Q: The target is the ribosome maturation factor RimP from Streptococcus pyogenes serotype M2: MDSQGPIILEKSIKIEEVIKIANTSIIDIVTKTVTPEIKAPYELVDVEYDKMGSDYILSILVDKEGGITVEDTSDLTNIISPLLDTIDPDPFPNQYMLEVSSPGLERPLKTADSLKAAVGSYINVSLYQAIDKVKVFQGDLLAFDGETLTIDYLDKTRHKIVNIPYQAVAKVRMAVKL

The starting binder is a 64-residue minibinder: RKKEALLRFKKMLAKIAKEGANSEEDFKRHKRMFLEFIRKYYQYFNEEDLKEQLEEFNEVVKKQ

This is the structural model for those sequences.
Amino acid sequence: MDSQGPIILEKSIKIEEVIKIANTSIIDIVTKTVTPEIKAPYELVDVEYDKMGSDYILSILVDKEGGITVEDTSDLTNIISPLLDTIDPDPFPNQYMLEVSSPGLERPLKTADSLKAAVGSYINVSLYQAIDKVKVFQGDLLAFDGETLTIDYLDKTRHKIVNIPYQAVAKVRMAVKL
Amino acid sequence: RKKEALLRFKKMLAKIAKEGANSEEDFKRHKRMFLEFIRKYYQYFNEEDLKEQLEEFNEVVKKQ
């Protein structure tokens, strides 16, 4: 019998896609929980859940007219932290750190139009899959034509240019160059 | 619970293996089944668990 028959397909799911599904599910539950309690003058801008090194960080991005102060973020943390503890069943598979902050100079660039508008700016780009063993590029966005980002980033002490397909991008945000 | 979620994962894999995959639509259906499992049970699994589950899923689909 033909044990090597023309069976289709070797398409597979990548671990990054699975992790994104899990993280998106966490983000959705958190967003639903905190939105009703983030009231004027505050505005919920975004919720992010990311791994940084060995730590998981839940970021609640908020804003208000006139800007967010340290006292504002402290007050919101005191409101949000207990709310997260009320979610049943516990949606967090790992310990995490809660961070309440403003997008400020690090605004998410969630659309192609907003990304085009950010050409010339310092940005942070996270990928679904690593390119040259790097999943996060931070540097100057030299160009974006709707399909490919061109980024001038610093690898150790040398500037390098990478071209990244927009389809490979998981997240983009403005970044602060220090 | 994690134990119940693992049982459901194994039942899903057994169903996929029994159905077989003879077309791209079969793979899309199996992929949807797996991702729906993840959406429902993600809170019970850390990254290592997810990697193991993905490897088991890919192995079952690959044998098709």
């Amino acid at each position: 019998m033909d044990s090597q028959g023309p069976i289709i397909l070797e398409k597979s799911i990548k671990i990054e896609e699975v992790i994104k599904i899990a993280n998106t599910s966490i983000i959705d539950i958190v967003t639903k929980t905190v939105t009703p309690e983030i009231k004027a003058p505050y505005e919920l801008v975004d919720v992010e859940y990311d791994k940084m090194g060995s730590d998981y960080i839940l970021s609640i991005l908020v804003d208000k007219e006139g800007g967010i102060t340290v006292e504002d973020t402290s007050d919101l943390t005191n409101i949000i932290s207990p709310l997260l503890d009320t979610i049943d069943p516990d949606p967090f598979p790992n310990q995490y750190m809660l961070e309440v902050s403003s997008p400020g100079l690090e605004r998410p660039l969630k659309t192609a139009d907003s990304l085009k508008a950010a050409v010339g700016s310092y940005i942070n780009v996270s990928l679904y899959q690593a390119i040259d063993k790097v999943k996060v590029f931070q540097g100057d966005l030299l160009a974006f034509d709707g399909e490919t980002l061109t980024i001038d980033y610093l690898d150790k002490t040398r500037h390098k240019i990478v071209n990244i397909p927009y389809q490979a991008v998981a997240k983009v945000r403005m970044a602060v160059k220090l | 619970r994690k134990k119940e979620a693992l049982l459901r994962f194994k039942k899903m894999l057994a169903k996929i293996a029994k159905e077989g995959a003879n077309s791209e639509e079969d793979f899309k259906r199996h992929k949807r089944m797996f991702l729906e499992f993840i959406r429902k049970y993600y809170q019970y699994f850390n990254e290592e668990d997810l990697k193991e589950q993905l490897e088991e899923f890919n192995e079952v689909v690959k044998k098709q």

Where do they meet?

A: The binder's second and third helices lie against a largely hydrophobic helical stretch of the target, including I15, V18, I21, A22 and I26. Flanking it are the target's loops at E10 to I13 and P89 to P93. Every structure and binding outcome here comes from prediction, with nothing measured. Each design edits the best so far, called the incumbent.

Q: What does S23N do? The binder's S23 sits in a loop, with no lasting target contact.

A: Predicted binding is about the same, so the start remains the incumbent. Asparagine makes no steady contact either, and the binder's F27 loses touch with target S12.

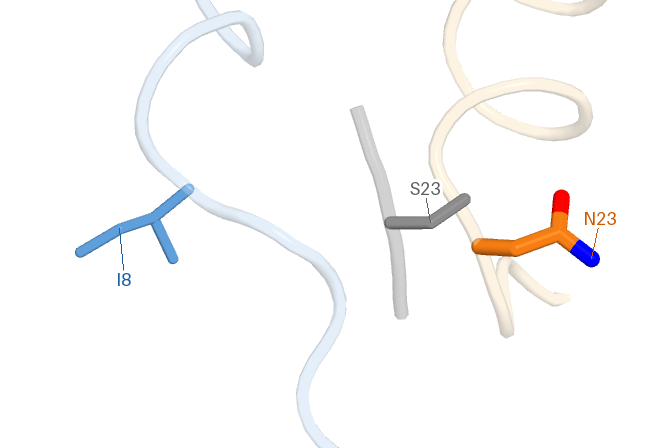
S23N near target I8, with the old side chain gray, the new one orange and target residues blue. These views use one predicted model apiece and draw its polar contacts as dashes; the description keeps to bonds found in a majority of the models.

Q: And L50V? That leucine, in the binder's third helix, rests against target V18.

A: The design is predicted to bind worse and is dropped. No reliable pose emerges. Valine is shorter and less suited to helices, either of which might loosen the fit.

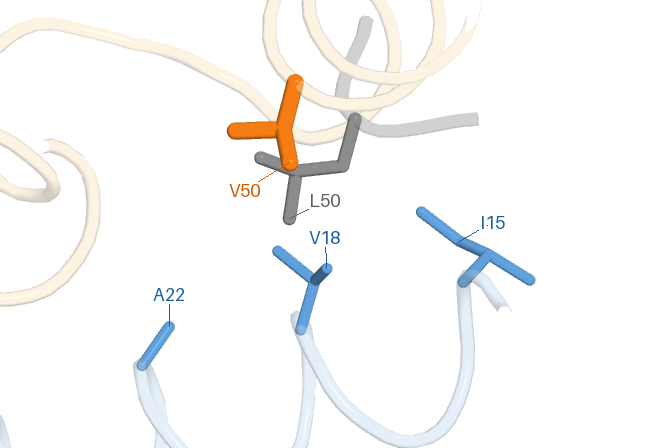
L50V beside target I15, V18 and A22.

Q: On the same helix, L54 touches target I13, K14, I15 and V18. What about L54A?

A: It is predicted to bind better and becomes the incumbent. Alanine keeps only target I15, but the binder's L35, I38 and L50 gain target I13, A22 and I19, respectively. Removing bulk may let the surrounding surfaces settle closer together.

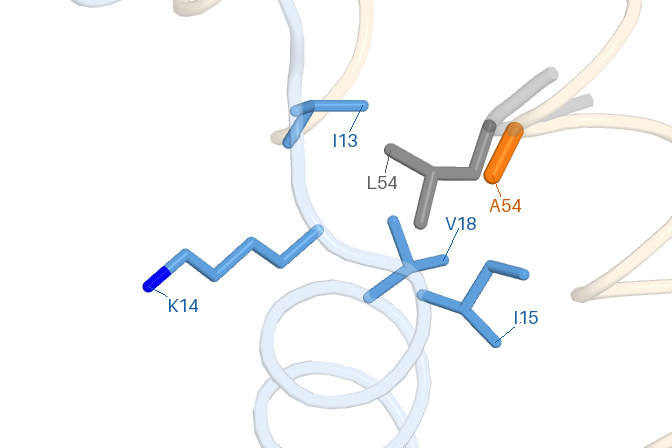
L54A with target I13, K14, I15 and V18.

Q: In the binder's second helix, Q43 lies against target P89 and P91. How does Q43K fare?

A: Predicted binding is worse, and glutamine stays. Lysine touches the same prolines, and the binder's E47 gains a hydrogen bond to target Y56. The contacts don't explain the loss, though a charge may sit poorly beside nonpolar rings.

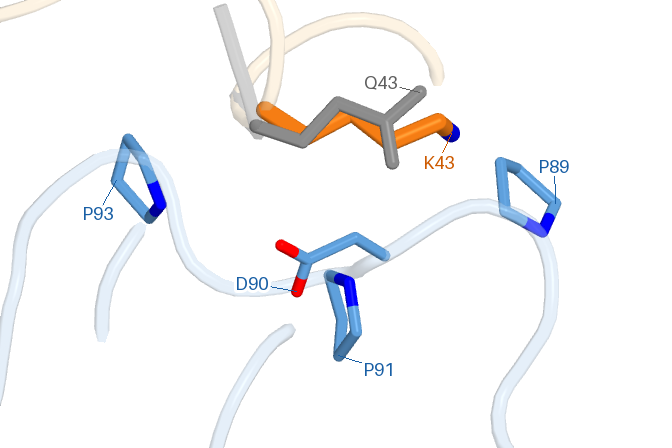
Q43K near target P89, D90, P91 and P93.

Q: What about Y42L with K51V? The binder's Y42 spans target A22, S25, I26 and P91, while its K51 touches target I15.

A: This design is predicted to bind far worse, with no dependable pose, and is discarded. Lost aromatic packing or a valine in the third helix could contribute, but the effects cannot be separated.

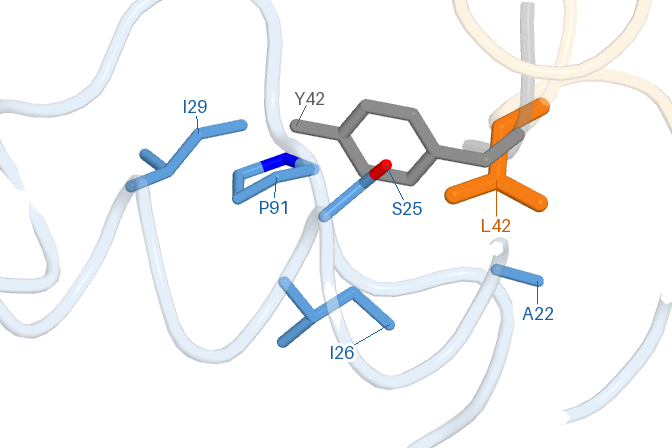
Y42L among target A22, S25, I26, I29 and P91.

Q: How about F27R with N46T? The binder's F27 leans on target K11 and S12, and its loop residue N46 grazes target N94.

A: The pair is predicted to bind worse, so the incumbent stands. Arginine still touches target K11, bringing positive charges together, while threonine has no steady partner. The binder's Y42 gains a hydrogen bond to the target's P91 backbone, but its L50 and A54 lose target I19 and I15. Repulsion is plausible, though neither edit is isolated.

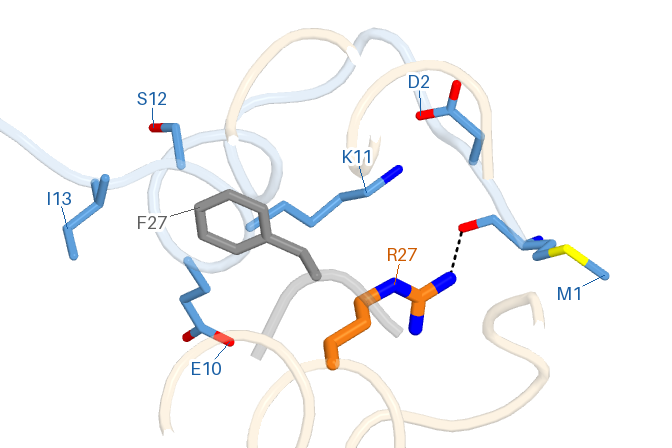
F27R with target M1, D2, E10, K11, S12 and I13.

Q: Consider F45V with N58S. The binder's loop residue F45 brushes target P93. Its N58, in the third helix, touches target S12 and hydrogen-bonds to the backbone of target I13.

A: Predicted binding is far worse, and both edits are dropped. The pose becomes uncertain. Serine may be too short for that hydrogen bond, or the phenylalanine may support the binder's own fold.

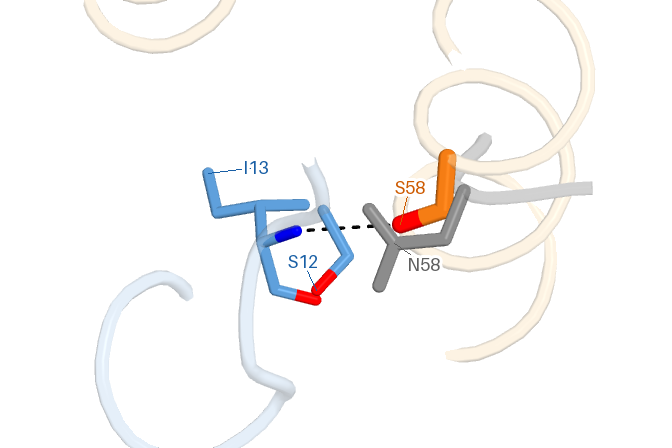
N58S beside target S12 and I13.

Q: And A21G with Y42P? The binder's loop residue A21 has no steady target contact, while its Y42 covers target A22, S25, I26 and P91.

A: Together they are predicted to bind worse and are not kept. Glycine stays unengaged, and proline retains only target S25 and I26, although the backbones of the binder's N22 and R39 gain hydrogen bonds to target K11 and S25. A floppier loop or reduced packing could be responsible.

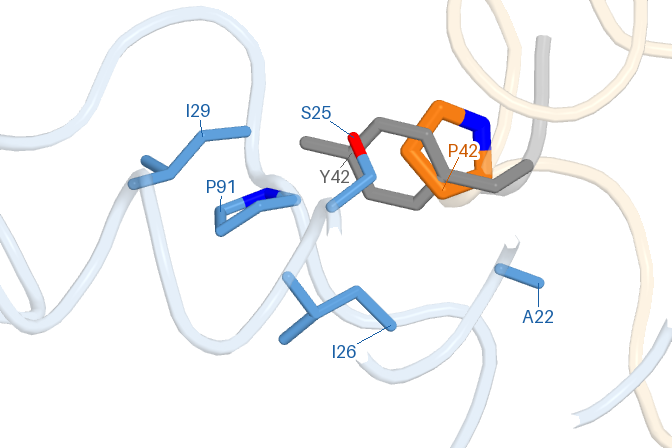
Y42P with target A22, S25, I26, I29 and P91.

Q: What happens with Q43M, at the binder's glutamine against target P89 and P91?

A: The design is predicted to bind better, and Q43M joins L54A in the incumbent. Methionine touches the same prolines. Since it beats glutamine while lysine falls short, the likely advantage is an uncharged, hydrophobic side chain against those rings.

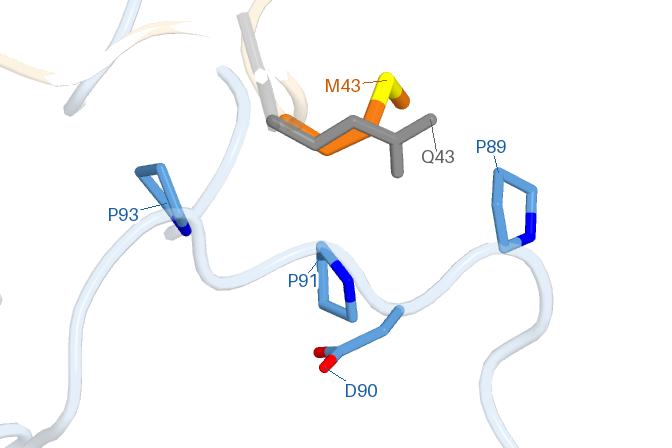
Q43M near target P89, D90, P91 and P93.

Q: What of H30F with N58Q? The binder's H30, in the second helix, has no regular target partner. Its N58 touches target S12 and bonds to the target's I13 backbone.

A: They are predicted to bind worse and are set aside. Phenylalanine finds no partner. Glutamine keeps asparagine's contacts and adds a hydrogen bond to the target's K11 backbone, while the binder's L35 loses target I21. An extra hydrogen bond is no guarantee of improvement, though either edit could cause the decline.

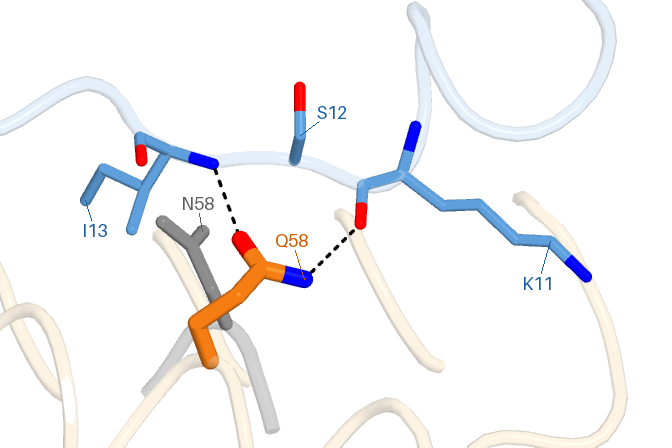
N58Q beside target K11, S12 and I13.

Q: The binder's L50 now touches target V18 and I19. What does L50F do?

A: Binding is predicted to be worse, so leucine stays. The ring keeps target V18 and trades I19 for A22, while the binder's M43 and A54 lose target P89 and I15. With valine also worse, this spot seems to suit leucine's particular size and shape.

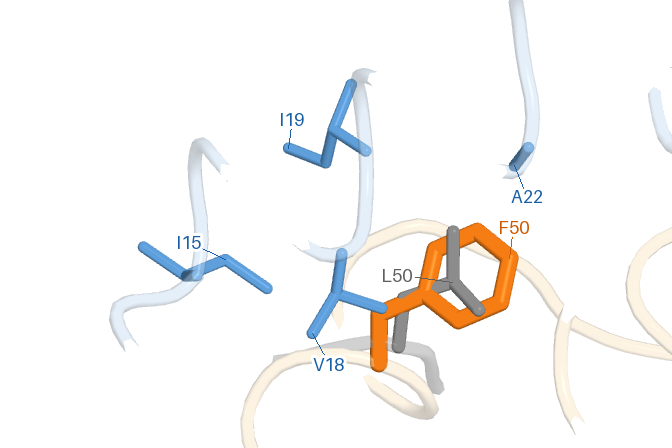
L50F with target I15, V18, I19 and A22.

Q: And F34H? That phenylalanine, in the binder's second helix, sits against target I13 and V18.

A: It is predicted to bind worse, leaving the incumbent in place. Histidine keeps only target I13, and the binder's L35 and A54 lose target I21 and I15. A smaller, more polar ring probably covers this greasy patch less well.

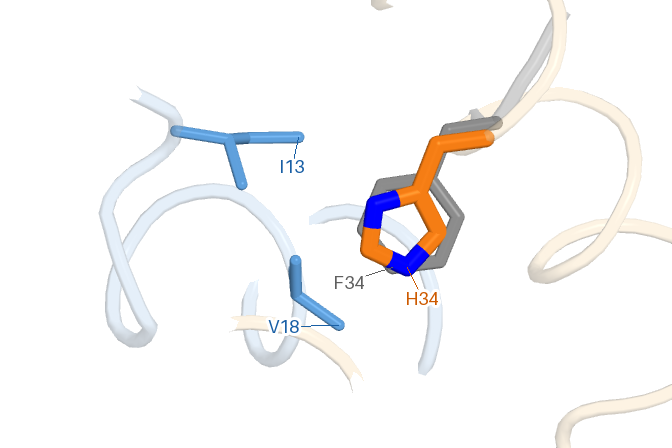
F34H against target I13 and V18.

Q: What about E24Q with R39Y, both in the binder's second helix? In the incumbent, E24 has no steady target contact and R39 touches target I21.

A: This design is predicted to bind better and takes over as the incumbent. Glutamine hydrogen-bonds to the backbone of target E10. Tyrosine lies along target I21, T24, S25 and D28, hydrogen-bonding to D28 and, through its own backbone, to S25.

Elsewhere, the binder's Y42 bonds to the target's P91 backbone and its Y44 reaches target P89. The binder's M43 loses target P91, and its E47 loses target I19 and a salt bridge to target K51. Tyrosine's broad coverage and the removal of a negative charge near target E10 may both help, but neither edit can be credited alone.

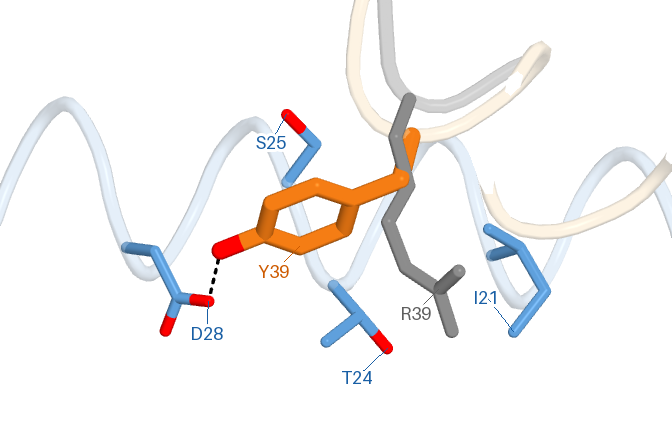
R39Y along target I21, T24, S25 and D28.

Q: How does N22K with S23T fare? Neither of these binder loop residues holds a target contact.

A: Predicted binding is essentially unchanged, and the incumbent stays. The new side chains also make no steady contact, which may explain the tolerance, although the binder's K51 picks up target I15.

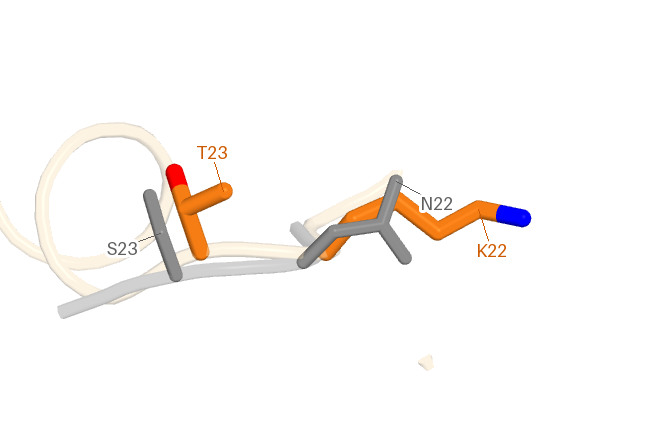
N22K and S23T, with no target residue near enough to be drawn.

Q: And Y42P alone? The binder's Y42 now touches target A22, S25, I26 and P91, and bonds to that proline's backbone.

A: It is predicted to bind about as well, so tyrosine is retained. Proline keeps only target S25 and I26. The binder's K31, M43 and E47 gain target E10, P91 and I19, while its I38 and Y44 lose target I21 and P89. These shifts may offset the missing ring. Because the incumbent has changed, this does not prove that A21G caused the earlier paired loss.

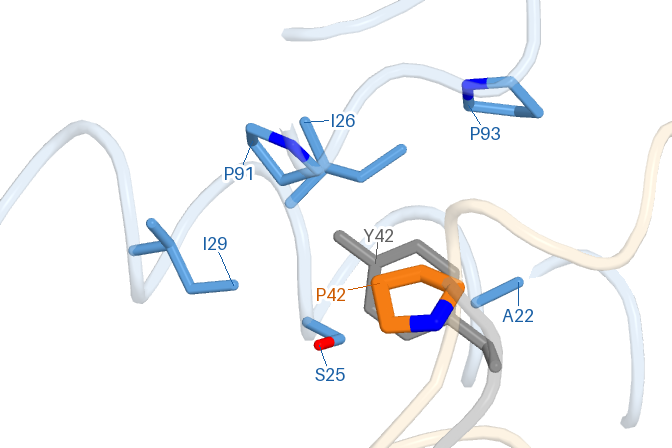
Y42P with target A22, S25, I26, I29, P91 and P93.

Q: Which design is best overall?

A: The one carrying E24Q, R39Y, Q43M and L54A. It has a confidently modelled interface and is predicted to bind far better than the start: RKKEALLRFKKMLAKIAKEGANSQEDFKRHKRMFLEFIYKYYMYFNEEDLKEQAEEFNEVVKKQ

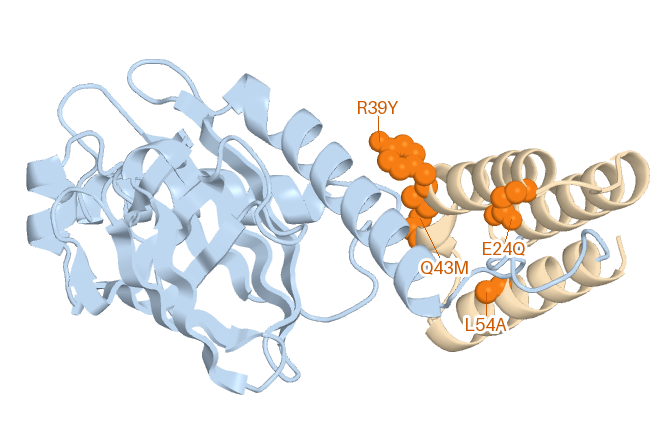
The final complex, with the target pale blue, the binder pale orange and side chains that differ from the start as orange spheres.

Q: What does this target want from a binder?

A: The predictions favor hydrophobic cover over target I13, V18, I21 and A22, supplied by the binder's F34, L35, I38 and F57. They also favor methionine at binder position 43 beside target P89, a small alanine at 54, and leucine at 50, although these last two are not among the final model's steady contacts.

Around that core, the binder's F27 lies on the target's E10 to S12 loop, its K31 forms salt bridges with target E10 and E17, and its Q24 and N58 hydrogen-bond to the target's backbone. The binder's Y39, favored together with Q24, extends the interface to target D28. Its Y42 makes broad contact but appears replaceable in this setting, and its loop positions 22 and 23 tolerate the edits tried.

The predictions disfavor histidine at binder position 34, lysine at 43, valine or phenylalanine at 50, and leucine's bulk at 54. Arginine at 27 and replacements for N58 also look risky, but that evidence comes only from paired edits.